The target is a flavodoxin-like domain-containing protein from Actinomycetes.

Target sequence: MSVLVVYESMFGNTEAIAEALAEGIRREGEQSPPGQAVTVLPVSEAPTRIPDDVTMLLVGGPTHAFSMSRESTRADAVRQGATGTPRLGIREWIDSCEPRADLPVHTFDTRVHVRMMPGSAAKQAAIALRRKGFERASRGESFWVGGKDGPLSHDEVVRARAWGAFLAEALTPA

Starting nanobody, the binder (numbered sequentially along the chain): QVQLVESGGGLVQPGRSLRLSCAASGYTVDDYSNAWYRQAPGKQRELVASIFSLGGKWYADSVKGRFTISRDNGKNTVYLQMNSLKPEDTAVYYCNVRGLDYWGQGTQVTVSS

The predicted pose of the binder on its target:
């Protein structure tokens, strides 16, 4: 049994959330045999064919203009000091995936506090995953940053860890 | 559009209980994570409890074991059950929908002997 976490991160905030939720999953797995193996990969290293032993997939990225990032918004981020490849984000990775209809998928994002922010990368990623054929994909959770490059508050890191633990508990048979 | 209306605050003695309600309109409470914040006089607003869209919960250390966040999807309402209240819990309590940056007007909770 294993969990795969795939993330896109330009300024490190989404990476920090991905690692925190993975830590929550691992700690909960240590409390319950047989435990939970968790692999955390950036989108640039993630497989597009999800390994057969993966029992839950988590997909996350930053919210750009109320949605998943695009090449142009990623190029702008790189000009502003972000790391990463402008051509590749979770949007492109999802488009390239071989679907698995029975695989539970939960999405997450990082978001800046702005007035009237009706869309999110997590919501749009869940829609894209379902359209691709991941029929068990659903919107998971959003995590807030102070600005596009941070900071990510301690409360959000703690919430991410708690969310990971909750998801791991849901994998344990009653 | 989105509206959040808090209720259930009041003046209570230490050790007593209150239940706060946040009636939501303009969105469905289980589509987003919802949170309770509080702000005491002269202090910054702090996160007290959160309920994730899928039902998981988080609590600040200062309230763990005493407060319970919940929701009723049929009434589109989020609750905060506050037990074993202490004078340190005195604050204006606000509900918030995470991801939409909407806040209610707040409800005053005063814990005093």
């Amino acid at each position: 049994m294993s969990v795969l976490v795939v993330y896109e991160s330009m300024f490190g905030n989404t990476e920090a959330i991905a690692e925190a939720l993975a830590e929550g999953i691992r700690r909960e797995g240590e409390q319950s045999p047989p435990g939970q193996a968790v692999t955390v990969l950036p989108v640039s290293e993630a497989p597009t064919r999800i390994p057969d032993d993966v029992t839950m997939l988590l997909v996350g990225g930053p919210t750009h203009a109320f949605s998943m990032s695009r090449e142009s918004t990623r190029a702008d981020a790189v000009r502003q000091g972000a790391t990463g490849t402008p051509r590749l984000g979770i949007r492109e990775w999802i488009d390239s995936c071989e679907p698995r209809a029975d695989l539970p998928v939960h999405t997450f994002d990082t978001r800046v506090h702005v007035r009237m922010m009706p869309g999110s990368a997590a919501k749009q990623a869940a829609i894209a995953l379902r359209r691709k054929g991941f029929e068990r994909a659903s919107r998971g959770e959003s995590f807030w940053v102070g600005g596009k490059d941070g900071p990510l508050s301690h409360d959000e890191v703690v919430r991410a860890r708690a969310w990971g633990a909750f998801l791991a508990e849901a994998l344990t048979p009653a | 559009q989105v509206q959040l209306v808090e209720s259930g605050g009041g003046l209570v003695q230490p050790g007593r209980s209150l239940r706060l309600s946040c009636a939501a309109s303009g969105y469905t409470v289980d589509d987003y994570s919802n949170a309770w914040y509080r702000q005491a006089p002269g202090k910054q607003r702090e996160l007290v409890a959160s309920i994730f869209s899928l039902g998981g919960k988080w609590y600040a250390d200062s309230v763990k074991g005493r407060f319970t966040i919940s929701r009723d999807n049929g009434k589109n309402t989020v609750y905060l059950q506050m037990n074993s209240l202490k004078p340190e819990d005195t604050a204006v309590y606000y509900c918030n929908v995470r991801g939409l940056d909407y806040w209610g007007q707040g409800t005053q909770v005063t814990v005093s002997s």

Every structure and effect here is a computed prediction, and none has been confirmed by experiment.

What happens if we mutate the binder's leucine 54 to tyrosine in CDR2 and glycine 99 to tryptophan in CDR3? This step is predicted to destabilize the complex greatly. Leu54 rested against the target's Phe166, and the Gly99 backbone hydrogen-bonded to its Arg111. The added bulk may be hard to accommodate, but no reliable pose emerges to show it. The starting design remains the parent, the best so far, on which each step builds.

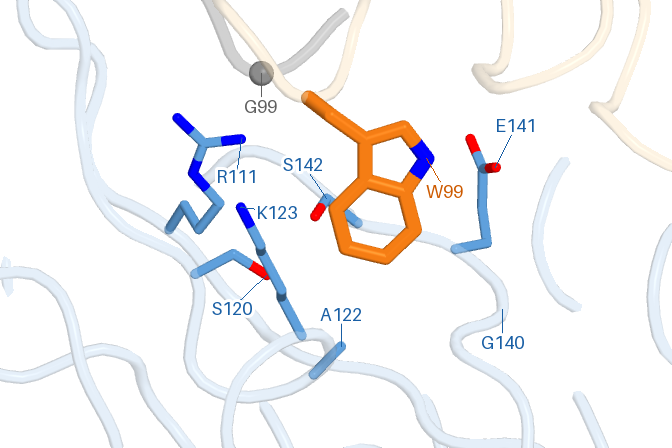
Glycine 99 to tryptophan near the target's Arg111 and Glu141, with the old side chain gray, the new one orange and target residues blue. These views use one predicted model apiece and draw its polar contacts as dashes; the text counts only contacts that most of the models share.

How about aspartate 31 to lysine in CDR1, with phenylalanine 52 to glycine in CDR2? A large loss is predicted, and the binding position becomes uncertain. Asp31 only grazed the target's Arg139, whereas Phe52 lay against its Glu141, Arg159, Ala162 and Trp163. Removing that well-surrounded ring is the likelier cause.

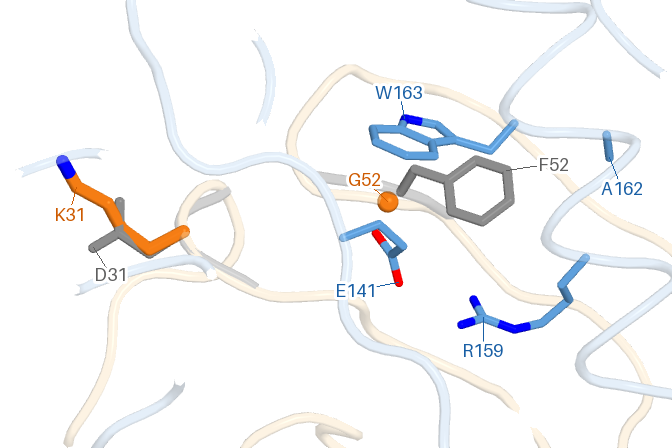
Phenylalanine 52 to glycine and aspartate 31 to lysine, overlaid on the parent's pose by the target's Glu141, Arg159, Ala162 and Trp163.

Suppose we change lysine 57 to alanine in CDR2 and arginine 98 to serine in CDR3? The pair is predicted to stabilize the complex and becomes the parent. Position 57 makes no lasting contact either way. Arg98 touched the target's Trp144 and formed a salt bridge with Glu156, but also sat near the positive Arg159. Neutral Ser98 packs against that arginine, plausibly relieving repulsion. The binder shifts, giving up contacts with the target's Arg111 and Arg139 while bringing its own Val2, Tyr27 and Tyr32 onto the target's loop residue Met116.

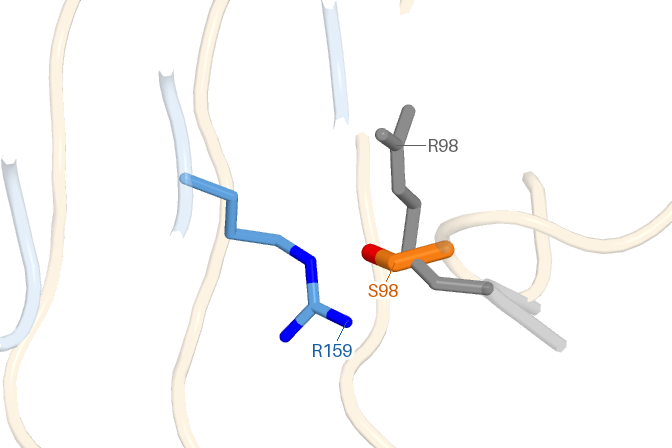
Arginine 98 to serine beside the target's Arg159, with the old binder overlaid on the new pose.

What do aspartate 31 to glutamate and, in CDR2, tryptophan 58 to phenylalanine do? They are expected to hurt. Glu31 gains a backbone hydrogen bond with the target's Arg139, and Phe58 still meets its helix at Val158 and Ala162. However, the binder moves and those three Met116 contacts vanish, which may outweigh the new bond.

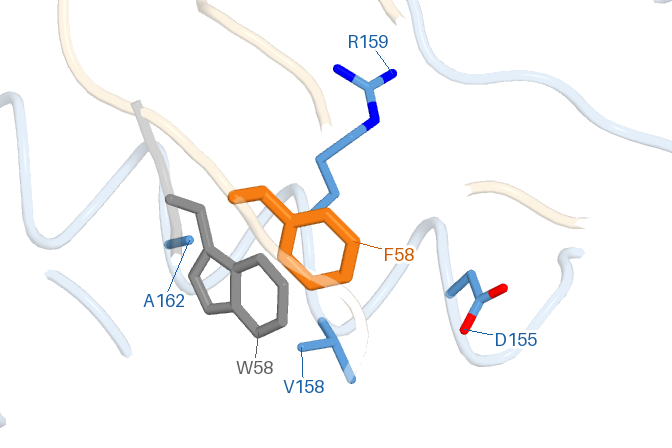
Tryptophan 58 to phenylalanine near the target's Val158 and Ala162.

And tyrosine 32 to phenylalanine in CDR1, with glycine 56 to serine in CDR2? The prediction is a large loss, with no dependable pose. Tyr32 packed against the target's Met116 and Trp144 and hydrogen-bonded to the Met117 backbone. Phenylalanine lacks a hydroxyl to offer such a bond. Gly56 only brushed the target's Phe166, though serine could restrict the loop's shape.

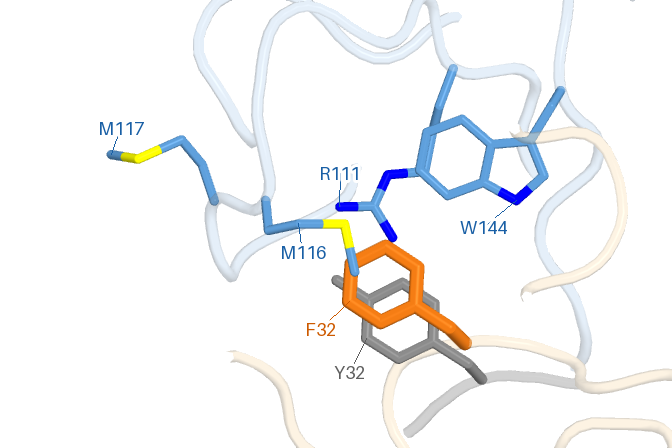
Tyrosine 32 to phenylalanine near the target's Met116, Met117 and Trp144.

What if aspartate 31 goes to glycine, and serine 53 in CDR2 to glycine too? This is predicted to destabilize the complex. Ser53 made both backbone and side-chain hydrogen bonds to Glu141 on the target's strand, and glycine keeps only the first. Gly31 makes no lasting contact, and the same three Met116 contacts disappear. A missing hydroxyl and looser loops could both contribute.

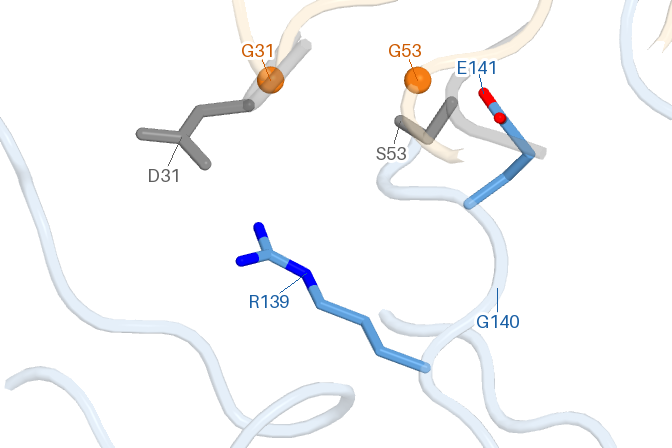
Serine 53 to glycine and aspartate 31 to glycine by the target's Arg139, Gly140 and Glu141.

How does CDR3 respond to glycine 99 to tryptophan with leucine 100 to methionine? We get a predicted loss. Trp99 packs against the target's Trp144, which glycine scarcely reached. But Leu100 had nestled against both His113 and Trp144 of the target, and Met100 merely grazes His113. The binder also shifts, losing three Met116 contacts, so the new ring apparently fails to compensate.

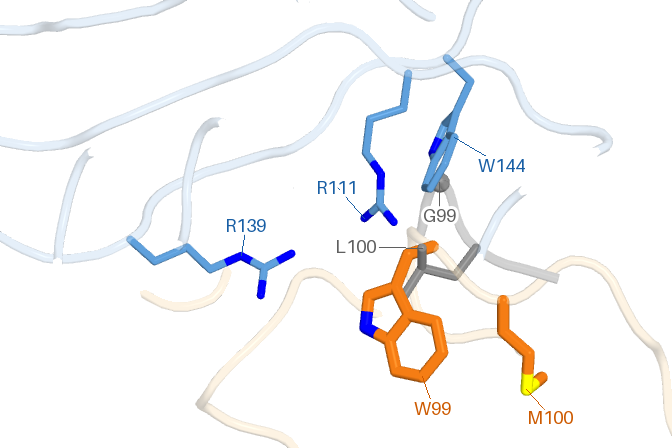
Glycine 99 to tryptophan and leucine 100 to methionine near the target's Trp144, with the old binder overlaid on the new pose.

Where does serine 33 to arginine in CDR1, with leucine 100 to threonine, take us? It is expected to hurt badly and leaves the pose unresolved. Ser33 hydrogen-bonded to the target's Glu141 and Arg159, so a long, positive side chain might crowd the site or repel Arg159. Threonine also offers less nonpolar surface for the target's His113 and Trp144.

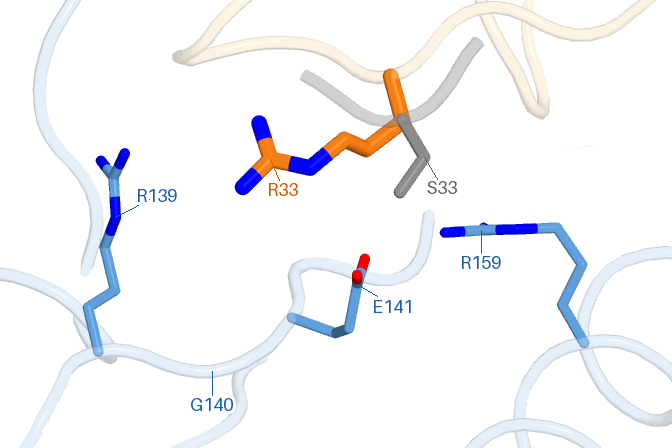
Serine 33 to arginine near the target's Glu141 and Arg159.

What comes of phenylalanine 52 to methionine with leucine 54 to tyrosine? Together they are predicted to destabilize the complex. Tyr54 reaches the target's Gly140, Trp163 and Phe166, where leucine had made only glancing contacts. Met52 keeps the target's Glu141 and Trp163 but loses Arg159, Ala162 and Phe166. A flexible chain probably covers this helix less well than a flat ring.

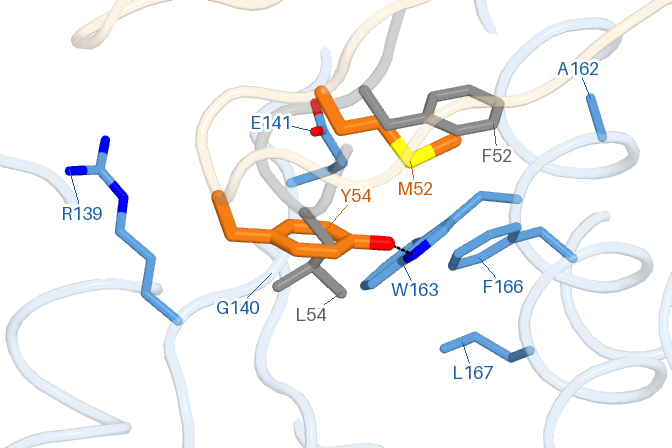
Phenylalanine 52 to methionine and leucine 54 to tyrosine by the target's Glu141, Trp163 and Phe166.

Now, what about tyrosine 27 to aspartate in CDR1, with phenylalanine 52 to asparagine? A large predicted loss follows, without a trustworthy pose. Tyr27 leaned on the target's Met116, and Phe52 on the patch around its Trp163 and Phe166. Small polar groups likely suit these greasy surfaces poorly, though we cannot divide the blame.

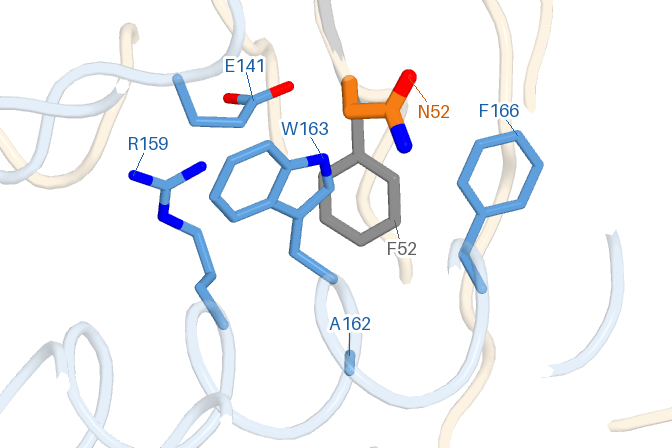
Phenylalanine 52 to asparagine near the target's Ala162, Trp163 and Phe166.

How does aspartate 31 to glycine fare alongside tryptophan 58 to tyrosine? The combination is expected to hurt. Gly31 loses a faint touch on the target's Arg139, and Tyr58 slides along the target's helix from Val158 and Ala162 to Ala162 and Ala165. The shift may be what costs: the binder's Val2 and Tyr27 leave Met116, and Tyr32 loses its bond to Met117.

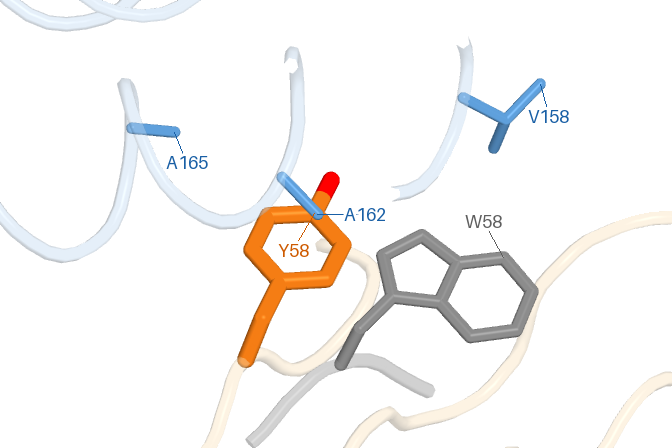
Tryptophan 58 to tyrosine by the target's Val158, Ala162 and Ala165.

What if CDR3 takes leucine 100 to histidine and tyrosine 102 to glutamine? The result is a predicted loss. His100 keeps the target's His113 but lets go of Trp144. Tyr102 hydrogen-bonded to His113 and packed against it and Met116, while Gln102 holds on to nothing. The binder's Ser98 moves from Arg159 to Trp144, apparently too little to replace the lost packing.

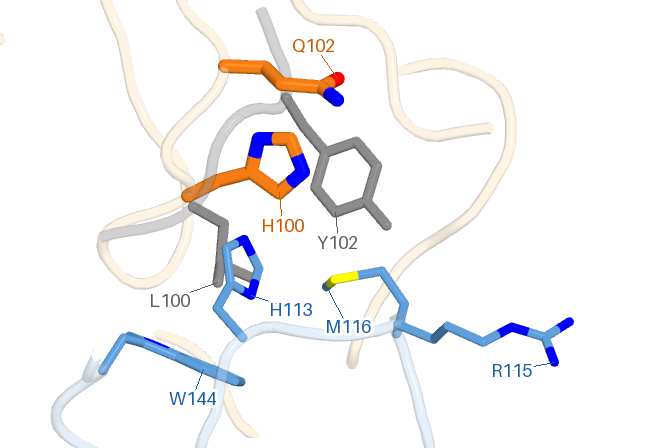
Leucine 100 to histidine and tyrosine 102 to glutamine near the target's His113, Met116 and Trp144.

Consider phenylalanine 52 to tryptophan with serine 98 to aspartate: what follows? They are predicted to destabilize the complex severely, and no firm pose is found. Tryptophan may strain the site that Phe52 filled. Aspartate might seem suited to Ser98's partner, the target's Arg159, but the target's acidic Glu156 is nearby and could repel it.

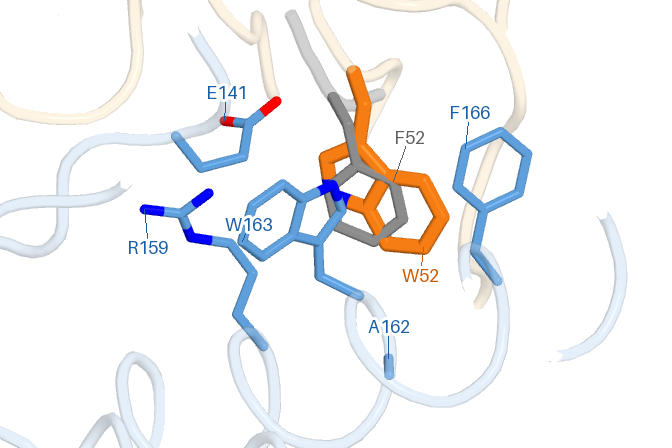
Phenylalanine 52 to tryptophan among the target's Glu141, Arg159, Ala162, Trp163 and Phe166.

What happens with serine 53 to threonine and leucine 54 to glutamine? This is a predicted gain, and both mutations pass into the parent. Thr53 preserves both hydrogen bonds to the target's Glu141, although the binder's Ser33 loses its own. Gln54 packs against the target's Arg139, which leucine hardly reached. Threonine's branching may steady the loop, and polar glutamine may suit that charged neighbor.

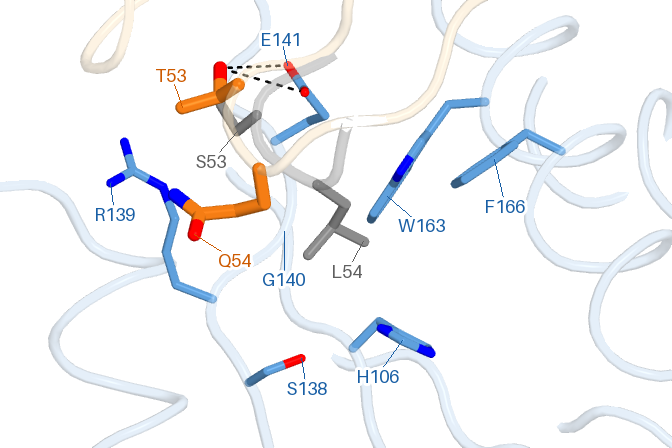
Serine 53 to threonine and leucine 54 to glutamine by the target's Arg139, Gly140 and Glu141.

And aspartate 30 to serine in CDR1, with serine 50 to threonine in CDR2? These are expected to help, giving us a new parent. Position 30 has no lasting contact before or after. Thr50 settles against the target's Arg159, which serine only skimmed, while the binder's Ser33 loses its hydrogen bond there. The extra methyl group may improve the fit, though removing Asp30's charge could also matter.

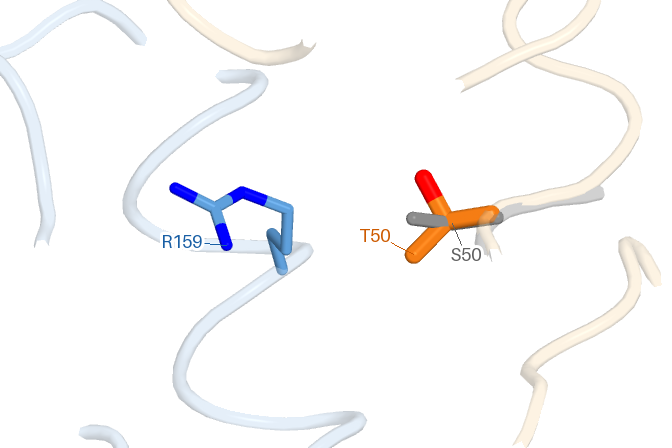
Serine 50 to threonine beside the target's Arg159.

What do threonine 53 to aspartate and glutamine 54 to glutamate bring? The predicted loss is large. Glu54 packs against the target's Arg139, but Asp53 replaces a side-chain hydrogen bond to its Glu141 with a like charge. That repulsion probably unsettles the interface, where the binder's Tyr27, Thr50 and Tyr102 also lose interactions.

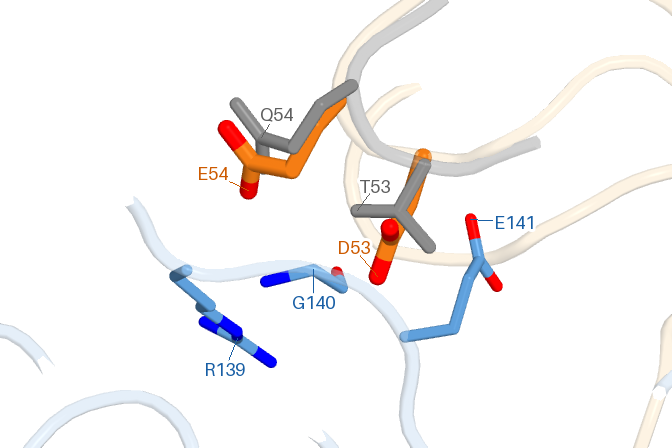
Threonine 53 to aspartate and glutamine 54 to glutamate near the target's Arg139 and Glu141.

How about phenylalanine 52 to tryptophan with threonine 53 to asparagine? The pair is predicted to destabilize the complex. Trp52 keeps the old contacts and adds the target's Arg159, so the larger ring can fit. Asn53 trades the side-chain bond to the target's Glu141 for one to the Gly140 backbone. Elsewhere, the binder's Tyr37 loses its bond to the target's Asp155, while its Arg45 gains a salt bridge there. These exchanges do not clearly explain the loss.

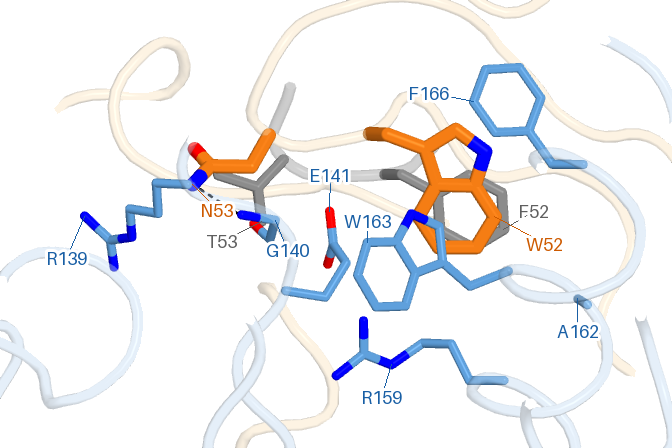
Phenylalanine 52 to tryptophan and threonine 53 to asparagine by the target's Gly140, Glu141 and Trp163.

What if CDR1 receives glycine 26 to valine and aspartate 31 to tryptophan? They are expected to hurt. The old residues lightly touched the target's Met116 and Arg139, respectively, and neither replacement finds a lasting partner. The binder's Val2, Tyr27 and Tyr32 all leave Met116, suggesting that the bulkier loop sits differently.

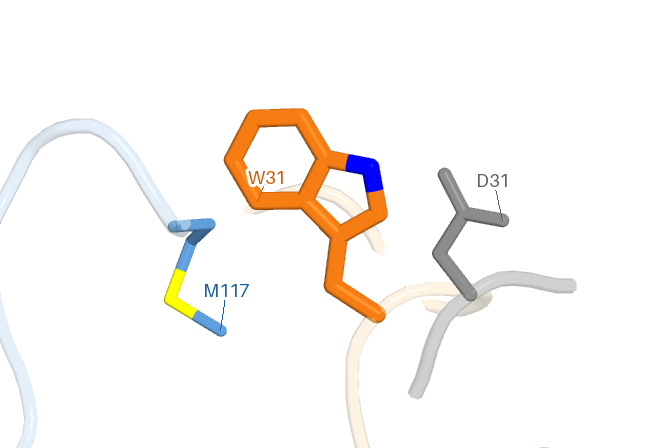
Aspartate 31 to tryptophan near the target's Met117.

The best design overall carries Ser30, Thr50, Thr53, Gln54, Ala57 and Ser98. It is predicted to form a much more stable complex than the starting nanobody, with moderate confidence in the modelled interface.

Its sequence: QVQLVESGGGLVQPGRSLRLSCAASGYTVSDYSNAWYRQAPGKQRELVATIFTQGGAWYADSVKGRFTISRDNGKNTVYLQMNSLKPEDTAVYYCNVSGLDYWGQGTQVTVSS

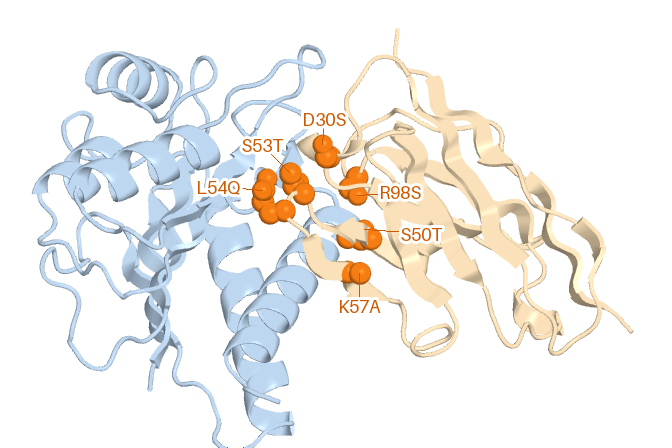
The whole final complex, with the target pale blue, the binder pale orange and the side chains that differ from the start as orange spheres.

So what does this target want? Since mutations came in pairs, each preference is an inference. The predictions favor phenylalanine at binder position 52 against the target's Ala162, Trp163 and Phe166, with the binder's Trp58 alongside and its framework Tyr37 bonded to Asp155. They favor a small hydroxyl-bearing residue at 53 for the target's Glu141, glutamine at 54, and small neutral residues at 33, 50 and 98 around the target's Arg159. The target's Met116, His113 and Trp144 form a second patch, best served by the binder's hydrophobic and aromatic Val2, Tyr27, Tyr32, Val97, Leu100 and Tyr102.

The predictions argue against a negative charge at 53, either charge at 98, bulk at 33 or 99, small or polar replacements for the interface aromatics, and changes that pull the binder away from the target's Met116.